Editing a minibinder against a flatfish SCP domain

The surface that this binder covers lies on an SCP domain-containing protein from Pleuronectoidei. It takes in the exposed edge of a beta sheet, the loops beside it and parts of the neighboring helices. The binder is a minibinder of 67 residues, built from a helix and three strands. All structures and binding effects described here are inferred by computation, not measured.

Target sequence: LTDLRRFLEAHNSYRKLHGAPPLALSSELNATAQKWADRLLALGLMNHSDTKDGENIYTVLKSEQLTAKEAVDSWYSEVKDYNWNNPGLKSNTGHFTQVVWKETTQLGVGVATVGTRSYVVAQYRPAGNMTMPGKFESNVLRQGKGKQHFREYTFSFFWLLFFNLGYNDSLSVVFTDTRW

Starting binder sequence: MKRLRVREIEIEFDADGRTFDEILEEVKRIVARIAREDGEEDDPNVRYRVRVRIRDPGGRPFLMRID

Predicted structure:
Amino acid sequence: LTDLRRFLEAHNSYRKLHGAPPLALSSELNATAQKWADRLLALGLMNHSDTKDGENIYTVLKSEQLTAKEAVDSWYSEVKDYNWNNPGLKSNTGHFTQVVWKETTQLGVGVATVGTRSYVVAQYRPAGNMTMPGKFESNVLRQGKGKQHFREYTFSFFWLLFFNLGYNDSLSVVFTDTRW
Amino acid sequence: MKRLRVREIEIEFDADGRTFDEILEEVKRIVARIAREDGEEDDPNVRYRVRVRIRDPGGRPFLMRID
Repeated sequence: LTDLRRFLEAHNSYRKLHGAPPLALSSELNATAQKWADRLLALGLMNHSDTKDGENIYTVLKSEQLTAKEAVDSWYSEVKDYNWNNPGLKSNTGHFTQVVWKETTQLGVGVATVGTRSYVVAQYRPAGNMTMPGKFESNVLRQGKGKQHFREYTFSFFWLLFFNLGYNDSLSVVFTDTRW
Repeated sequence: MKRLRVREIEIEFDADGRTFDEILEEVKRIVARIAREDGEEDDPNVRYRVRVRIRDPGGRPFLMRID
């Protein structure tokens, strides 16, 4: 009943860092997001819905209980790859840019779980990630405070291993070791 | 006593109509190969956290995590 507020709070915390107004939950978007999450779980699907709204999807296999924070943190973590000197839509930053998209005002969240498997669907209205000139610049604002990025990235032991699977497109492997 | 080391692996590929279970099996094979190549296959103090970026048929990605 109340888990959706935690998704909203996590979004709004990041949005505040980026100068975007807070989102509000939409019962209509909650319903459509939930319907898609249920279908993804029931059929084991790996695809977005056909919505015109913005959409972020997170799926996880783990024994611990899913948290709203982990889903939103995963989407937001793409901020590390965002090119502030060349704003635009890229496949490896599109979750982050939707989370902080200034013009988006409504959020809906659906969560489906069986056993250790969960799907989270977030839908956003108006949709972010619009590619018309100027839209990324006006909707994806720099952080006013960068401390969270500093803490997350500056003390990790970082190994970067690239493996190409050949026939499965590209593979990028990043080892993060928290010890020397 | 050794500390638990958590290693993070990030993988990208197209869904190509594959189900969650088919993707999971491929990810398991990739992780097993990496662990073997790094000499960590049977090390109880190493845990892998896998993040998978999956592109659907429309090219829109979403994230999958396996702990």

At the start, the binder's third strand pairs with the target strand running from I57 to L61. The binder's helix lies against target M46 and R117, and its second strand reaches target E78. Each variant is made from, and compared with, the best design so far, called the parent.

1. Should the variant with M to Q at position 64 be considered a downgrade from the parent? Yes, it is predicted to be a large one. In the parent, M64 sits in the binder's third strand and rests against target T59. With Q there, the binder cannot be placed reliably on the target, so there are no new contacts to read. Glutamine is about as long as methionine but ends in a polar amide, which may be costly to bury without hydrogen-bond partners. M64 stays.

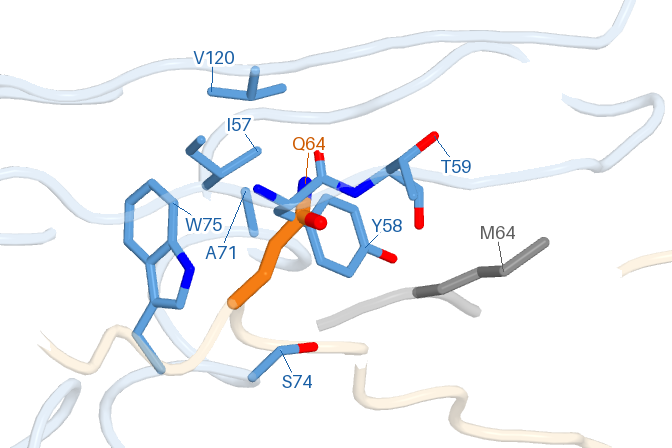
M to Q at position 64, laid onto the parent's pose, with the old side chain in gray, the new one in orange and target residues, including I57, Y58 and T59, in blue. These views use one predicted model apiece and draw its polar contacts as dashes; only those that persist from model to model count as bonds in the text.

2. Judge the variant with F to L at position 62: does binding to the target drop? Yes, predicted binding drops sharply. F62, in the binder's third strand, nestles among target M46, N47, H48 and I57. L62 meets the same residues, but the binder shifts. Binder D56 loses its contact with target N47 and its hydrogen bond to the H48 backbone, and binder L63 leaves target W75. In exchange, the backbone of binder R60 bonds to target H48, and binder M64 reaches target M46. Leucine is also hydrophobic, so the likely difficulty is how its shape seats the strand. The edit is dropped.

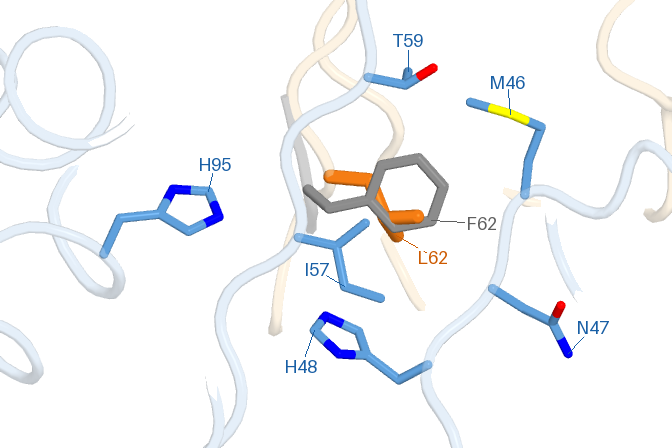
F to L at position 62, with target M46, N47, H48 and I57.

3. Does binding survive L to D at position 63 intact? No, it is predicted to weaken. L63, in the binder's third strand, makes backbone hydrogen bonds with target I57 and T59 while its side chain lies against target S74, W75 and H95. D63 holds no lasting contact, and the binder adopts a different pose. A short, charged side chain probably cannot replace leucine in this sheltered spot. L63 stays.

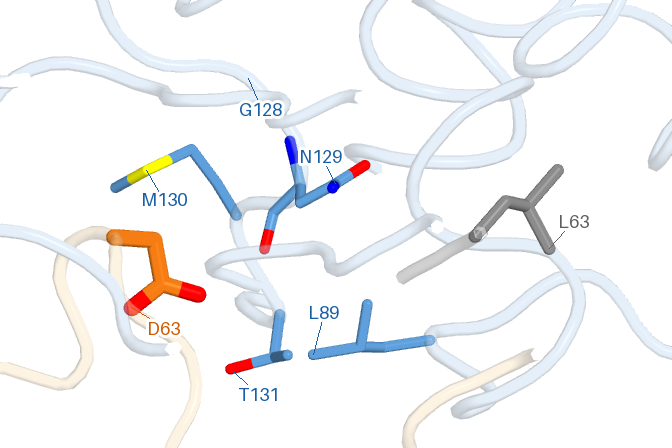
L to D at position 63, with the parent laid onto the variant's pose near target L89, N129 and M130.

4. We would like to know whether F to K at position 62 counts as a downgrade. Does it? Yes, and the computed loss is large. Where binder F62 lies against target M46, N47, H48 and I57, the K62 variant has no trustworthy pose. The nonpolar side chains of M46 and I57 would presumably offer little to a charged amine. The parent is unchanged.

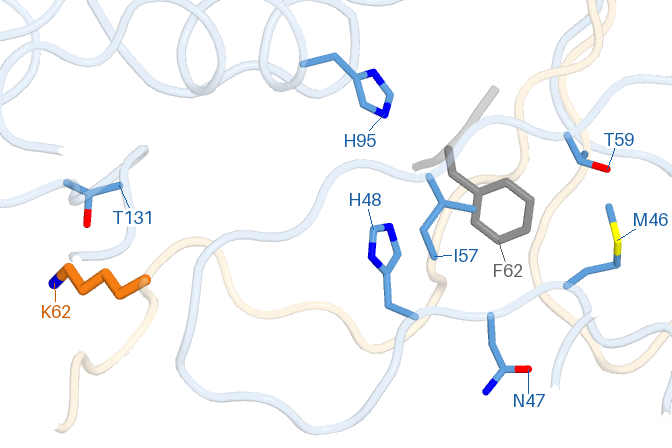
F to K at position 62, laid onto the parent's pose beside target M46, N47, H48 and I57.

5. Consider R to E at position 51: does binding drop? No, predicted binding climbs. R51, in the binder's second strand, only grazes target S77, and E51 only grazes target S74. Such faint contacts do not explain the gain, although removing a positive charge from an arginine-rich strand may help. This variant becomes the parent.

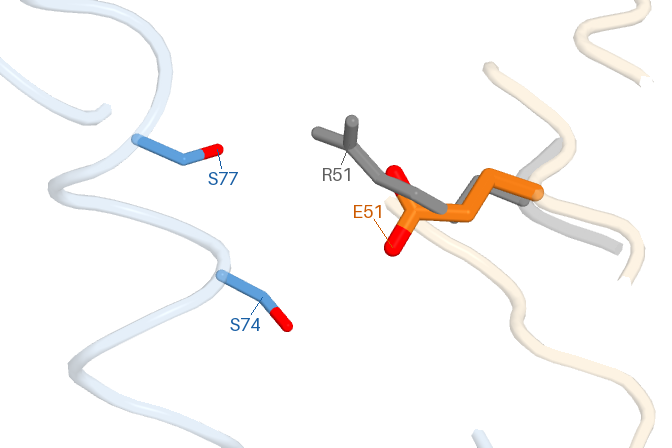
R to E at position 51, with target S74 and S77.

6. Does binding come through E to L at position 10 and I to H at position 34 intact? No, it weakens in the model. In the binder's first strand, E10 brushes target V173 and V174, whereas L10 settles against V174. In the binder's helix, both I34 and H34 contact target F175. Binder F62 also gains target L40, T59 and Y119, so lost contacts do not account for the result. A polar histidine might disturb the packing of the helix, but the edits are not tested separately. Neither is kept.

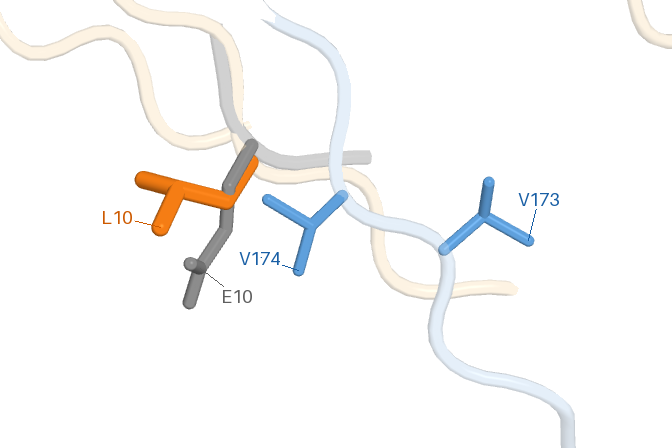
E to L at position 10, with target V173 and V174.

7. Is the variant with D to V at position 14 a step down from the parent? Yes, a steep one is predicted. D14, in the binder's first strand, has no persistent contact with the target. V14 gains one with target S170, and binder M64 meets target M46, but binder D56 loses its hydrogen bond to the backbone of target H48. That loss may contribute, as may an effect on the binder's own fold. D14 stays.

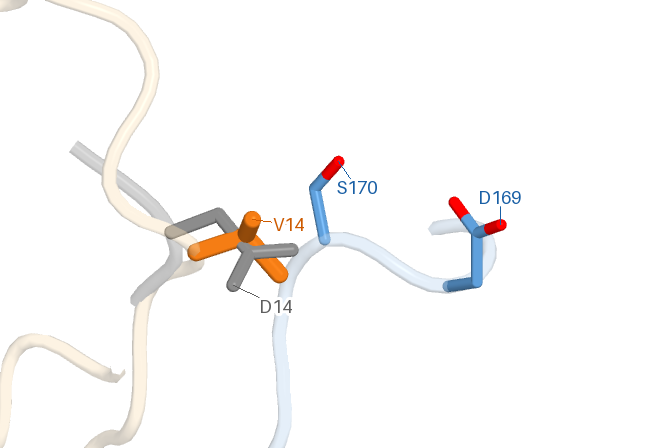
D to V at position 14, with the parent laid onto the variant's pose near target D169 and S170.

8. Judge the variant with F to Y at position 13 and R to V at position 60: does binding drop? Yes, computed binding falls a long way. Neither F nor Y at position 13, in the binder's first strand, holds a target contact. In the third strand, V60 keeps the backbone hydrogen bond that R60 makes to target H48, but leans on target G94 and H95 instead of H48. The binder shifts: its D56 and P61 lose their hydrogen bonds to target H48 and its R53 leaves target N92, though its M64 gains target M46. A looser hold around H48 is a plausible cause, but neither edit can be blamed alone. Both are dropped.

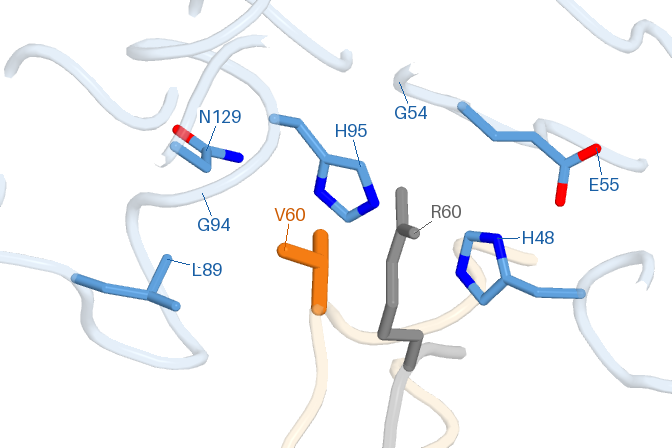
R to V at position 60, with target H48, G94 and H95.

9. Does binding survive R to M at position 3 intact? Yes, it is predicted to be about the same. This position lies in a loop near the binder's N terminus, and neither side chain engages the target steadily, which fits the lack of effect. The parent keeps R3.

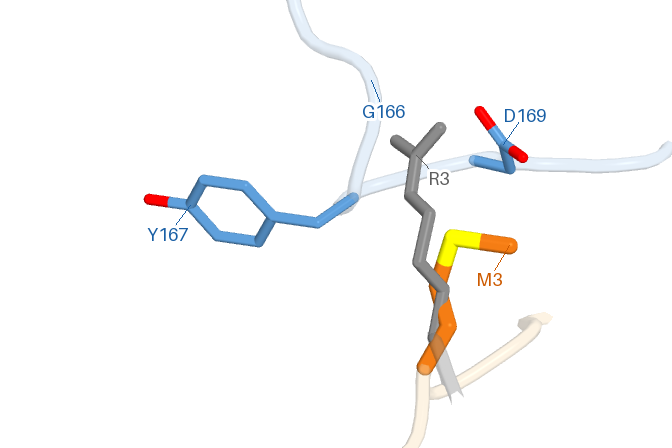
R to M at position 3, with target G166, Y167 and D169.

10. Should F to M at position 13 be considered a downgrade? No, it is a predicted upgrade. Neither side chain at this first-strand position stays in contact with the target, so direct contacts give no explanation. The pose does shift, and flexible methionine may let the binder settle differently than an aromatic ring does. M13 joins E51 in the new parent.

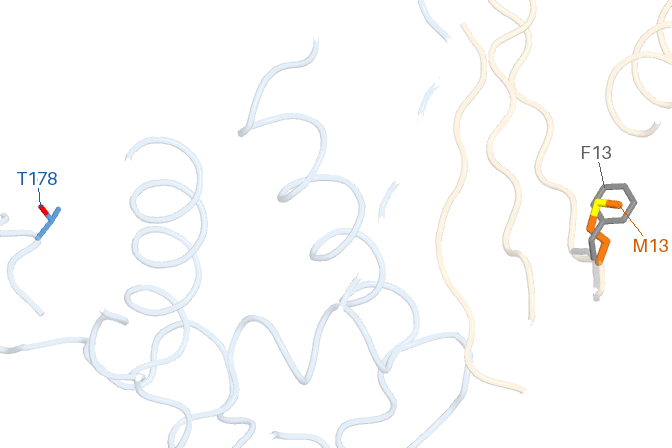
F to M at position 13, with target T178.

11. Take L to N at position 63 together with D to W at position 67: does binding drop? Yes, modelled binding drops heavily. Binder L63 bonds to the backbone of target I57 and T59 and fits against S74, W75 and H95, whereas N63 merely skims H95. At the binder's C terminus, D67 pairs with the backbone of target L61, whereas W67 only brushes target Y58. As the pose shifts, binder R53 loses target N92 and binder F62 loses target N47. The strand pairing seems to loosen at both sites, though each edit's share is unknown. Neither is carried forward.

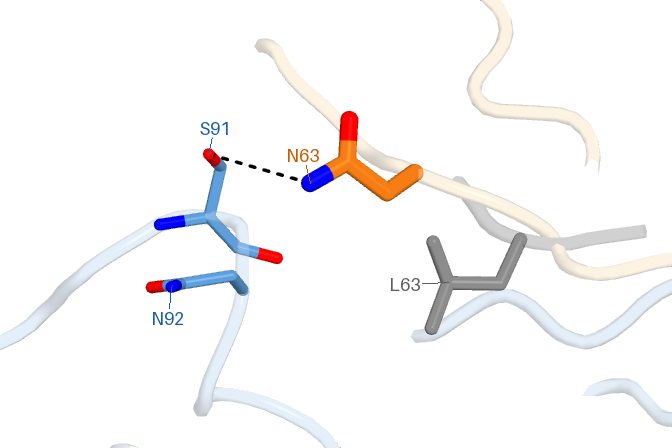
L to N at position 63, with the parent laid onto the variant's pose near target S91 and N92.

12. Does binding withstand R to P at position 53? No, it is predicted to weaken greatly. R53, in the binder's second strand, forms a salt bridge with target E78 and lies against target N92. P53 does neither. The binder moves, and its L63 leaves target H95, even as its F62 gains target T59 and Y119 and its M64 gains target M46. Proline removes the positive charge and lacks the backbone NH that strands use for pairing, so both effects may matter. R53 stays.

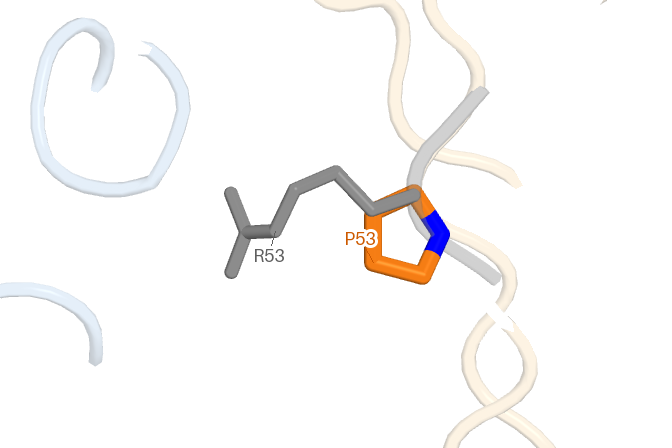
R to P at position 53, with the parent laid onto the variant's pose and no target residue near enough to draw.

13. Is the variant with F to Y at position 20 and F to N at position 62 a downgrade? Yes, a severe one by prediction. F20, in the binder's helix, bonds to the backbone of target G44 and sits among G44, M46, T59, R117 and Y119. Binder F62 covers target M46, N47 and I57. The variant finds no dependable pose. Both edits add polarity around target M46, which may spoil the packing there, but the effect of Y20 alone is unknown. The parent stands.

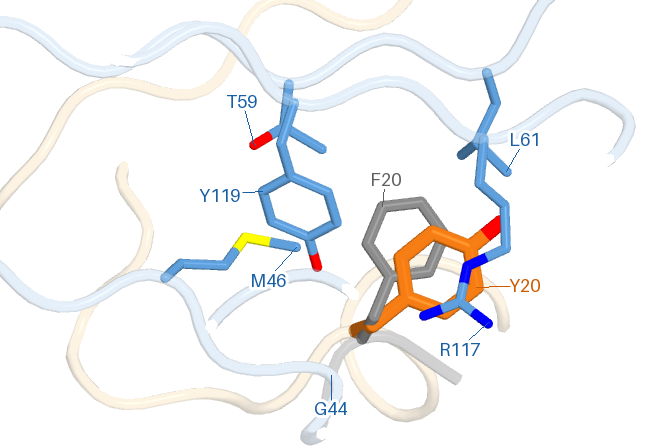
F to Y at position 20, with target G44, M46, T59, R117 and Y119.

14. Judge L to D at position 63 again, now in the parent carrying M13 and E51: does binding drop? Yes, the expected drop is large. L63 still pairs with target I57 and T59 and rests on S74, W75 and H95, while the D63 variant cannot be positioned with any certainty. A carboxylate seems to suit this site in neither parent, and L63 is retained.

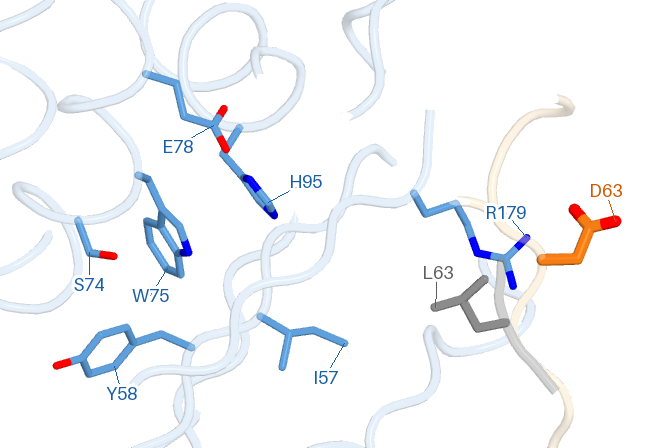
L to D at position 63, with target I57, S74, W75 and H95.

15. Does binding survive E to N at position 51 and F to I at position 62 intact? Yes, and it is predicted to improve. Binder E51 grazes target S74, while N51 has no steady partner. I62 keeps the contacts of F62 with target M46, N47 and I57 and adds H48, and binder M64 reaches target M46. Isoleucine branches closer to the backbone than leucine and favors strands, which might explain why the two fare differently. Their parents differ, however, and N51 may share the credit. Both edits are kept.

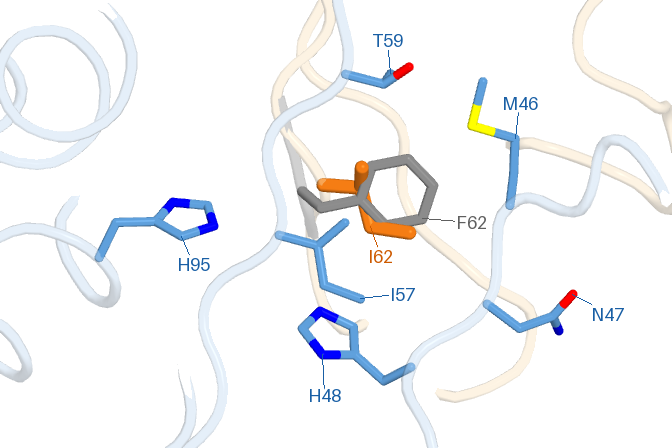
F to I at position 62, with target M46, N47, H48 and I57.

The best design overall is variant 15. It differs from the start by F to M at position 13, R to N at position 51 and F to I at position 62. It is predicted to bind far better than the start, and its interface is modelled with confidence.

Final binder sequence: MKRLRVREIEIEMDADGRTFDEILEEVKRIVARIAREDGEEDDPNVRYRVNVRIRDPGGRPILMRID

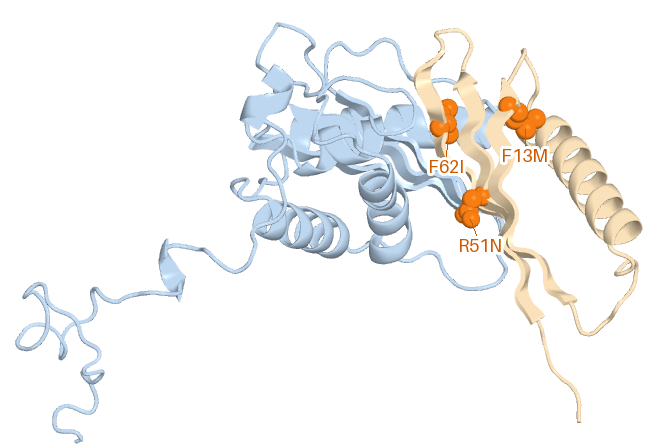
The whole final complex, with the target in pale blue, the binder in pale orange and the side chains that differ from the start as orange spheres.

Against this target, the predictions favor a binder strand whose backbone, at positions 63, 65 and 67, pairs with target I57, T59 and L61. Along it they favor hydrophobic side chains: I or F at 62 against target M46 and I57, L at 63 against target W75 and H95, and M at 64 against target T59. Variants with charged or polar residues at these three positions all fare worse, and L at 62 suggests that shape matters as well.

Around the strand, the favored design keeps binder F20 against target M46 and Y119, with salt bridges from binder R53 to target E78 and from binder D21 to target R117, although D21 is never varied. It also keeps the hydrogen bond from binder D56 to the backbone of target H48, whose loss accompanies several large predicted drops. Away from the main contacts, the predictions favor M at 13 and E over R at 51, with N at 51 doing well alongside I62. They argue against proline at 53, valine at 14, and edits that gain new contacts at the cost of the hold on target H48, E78 or the sheet edge.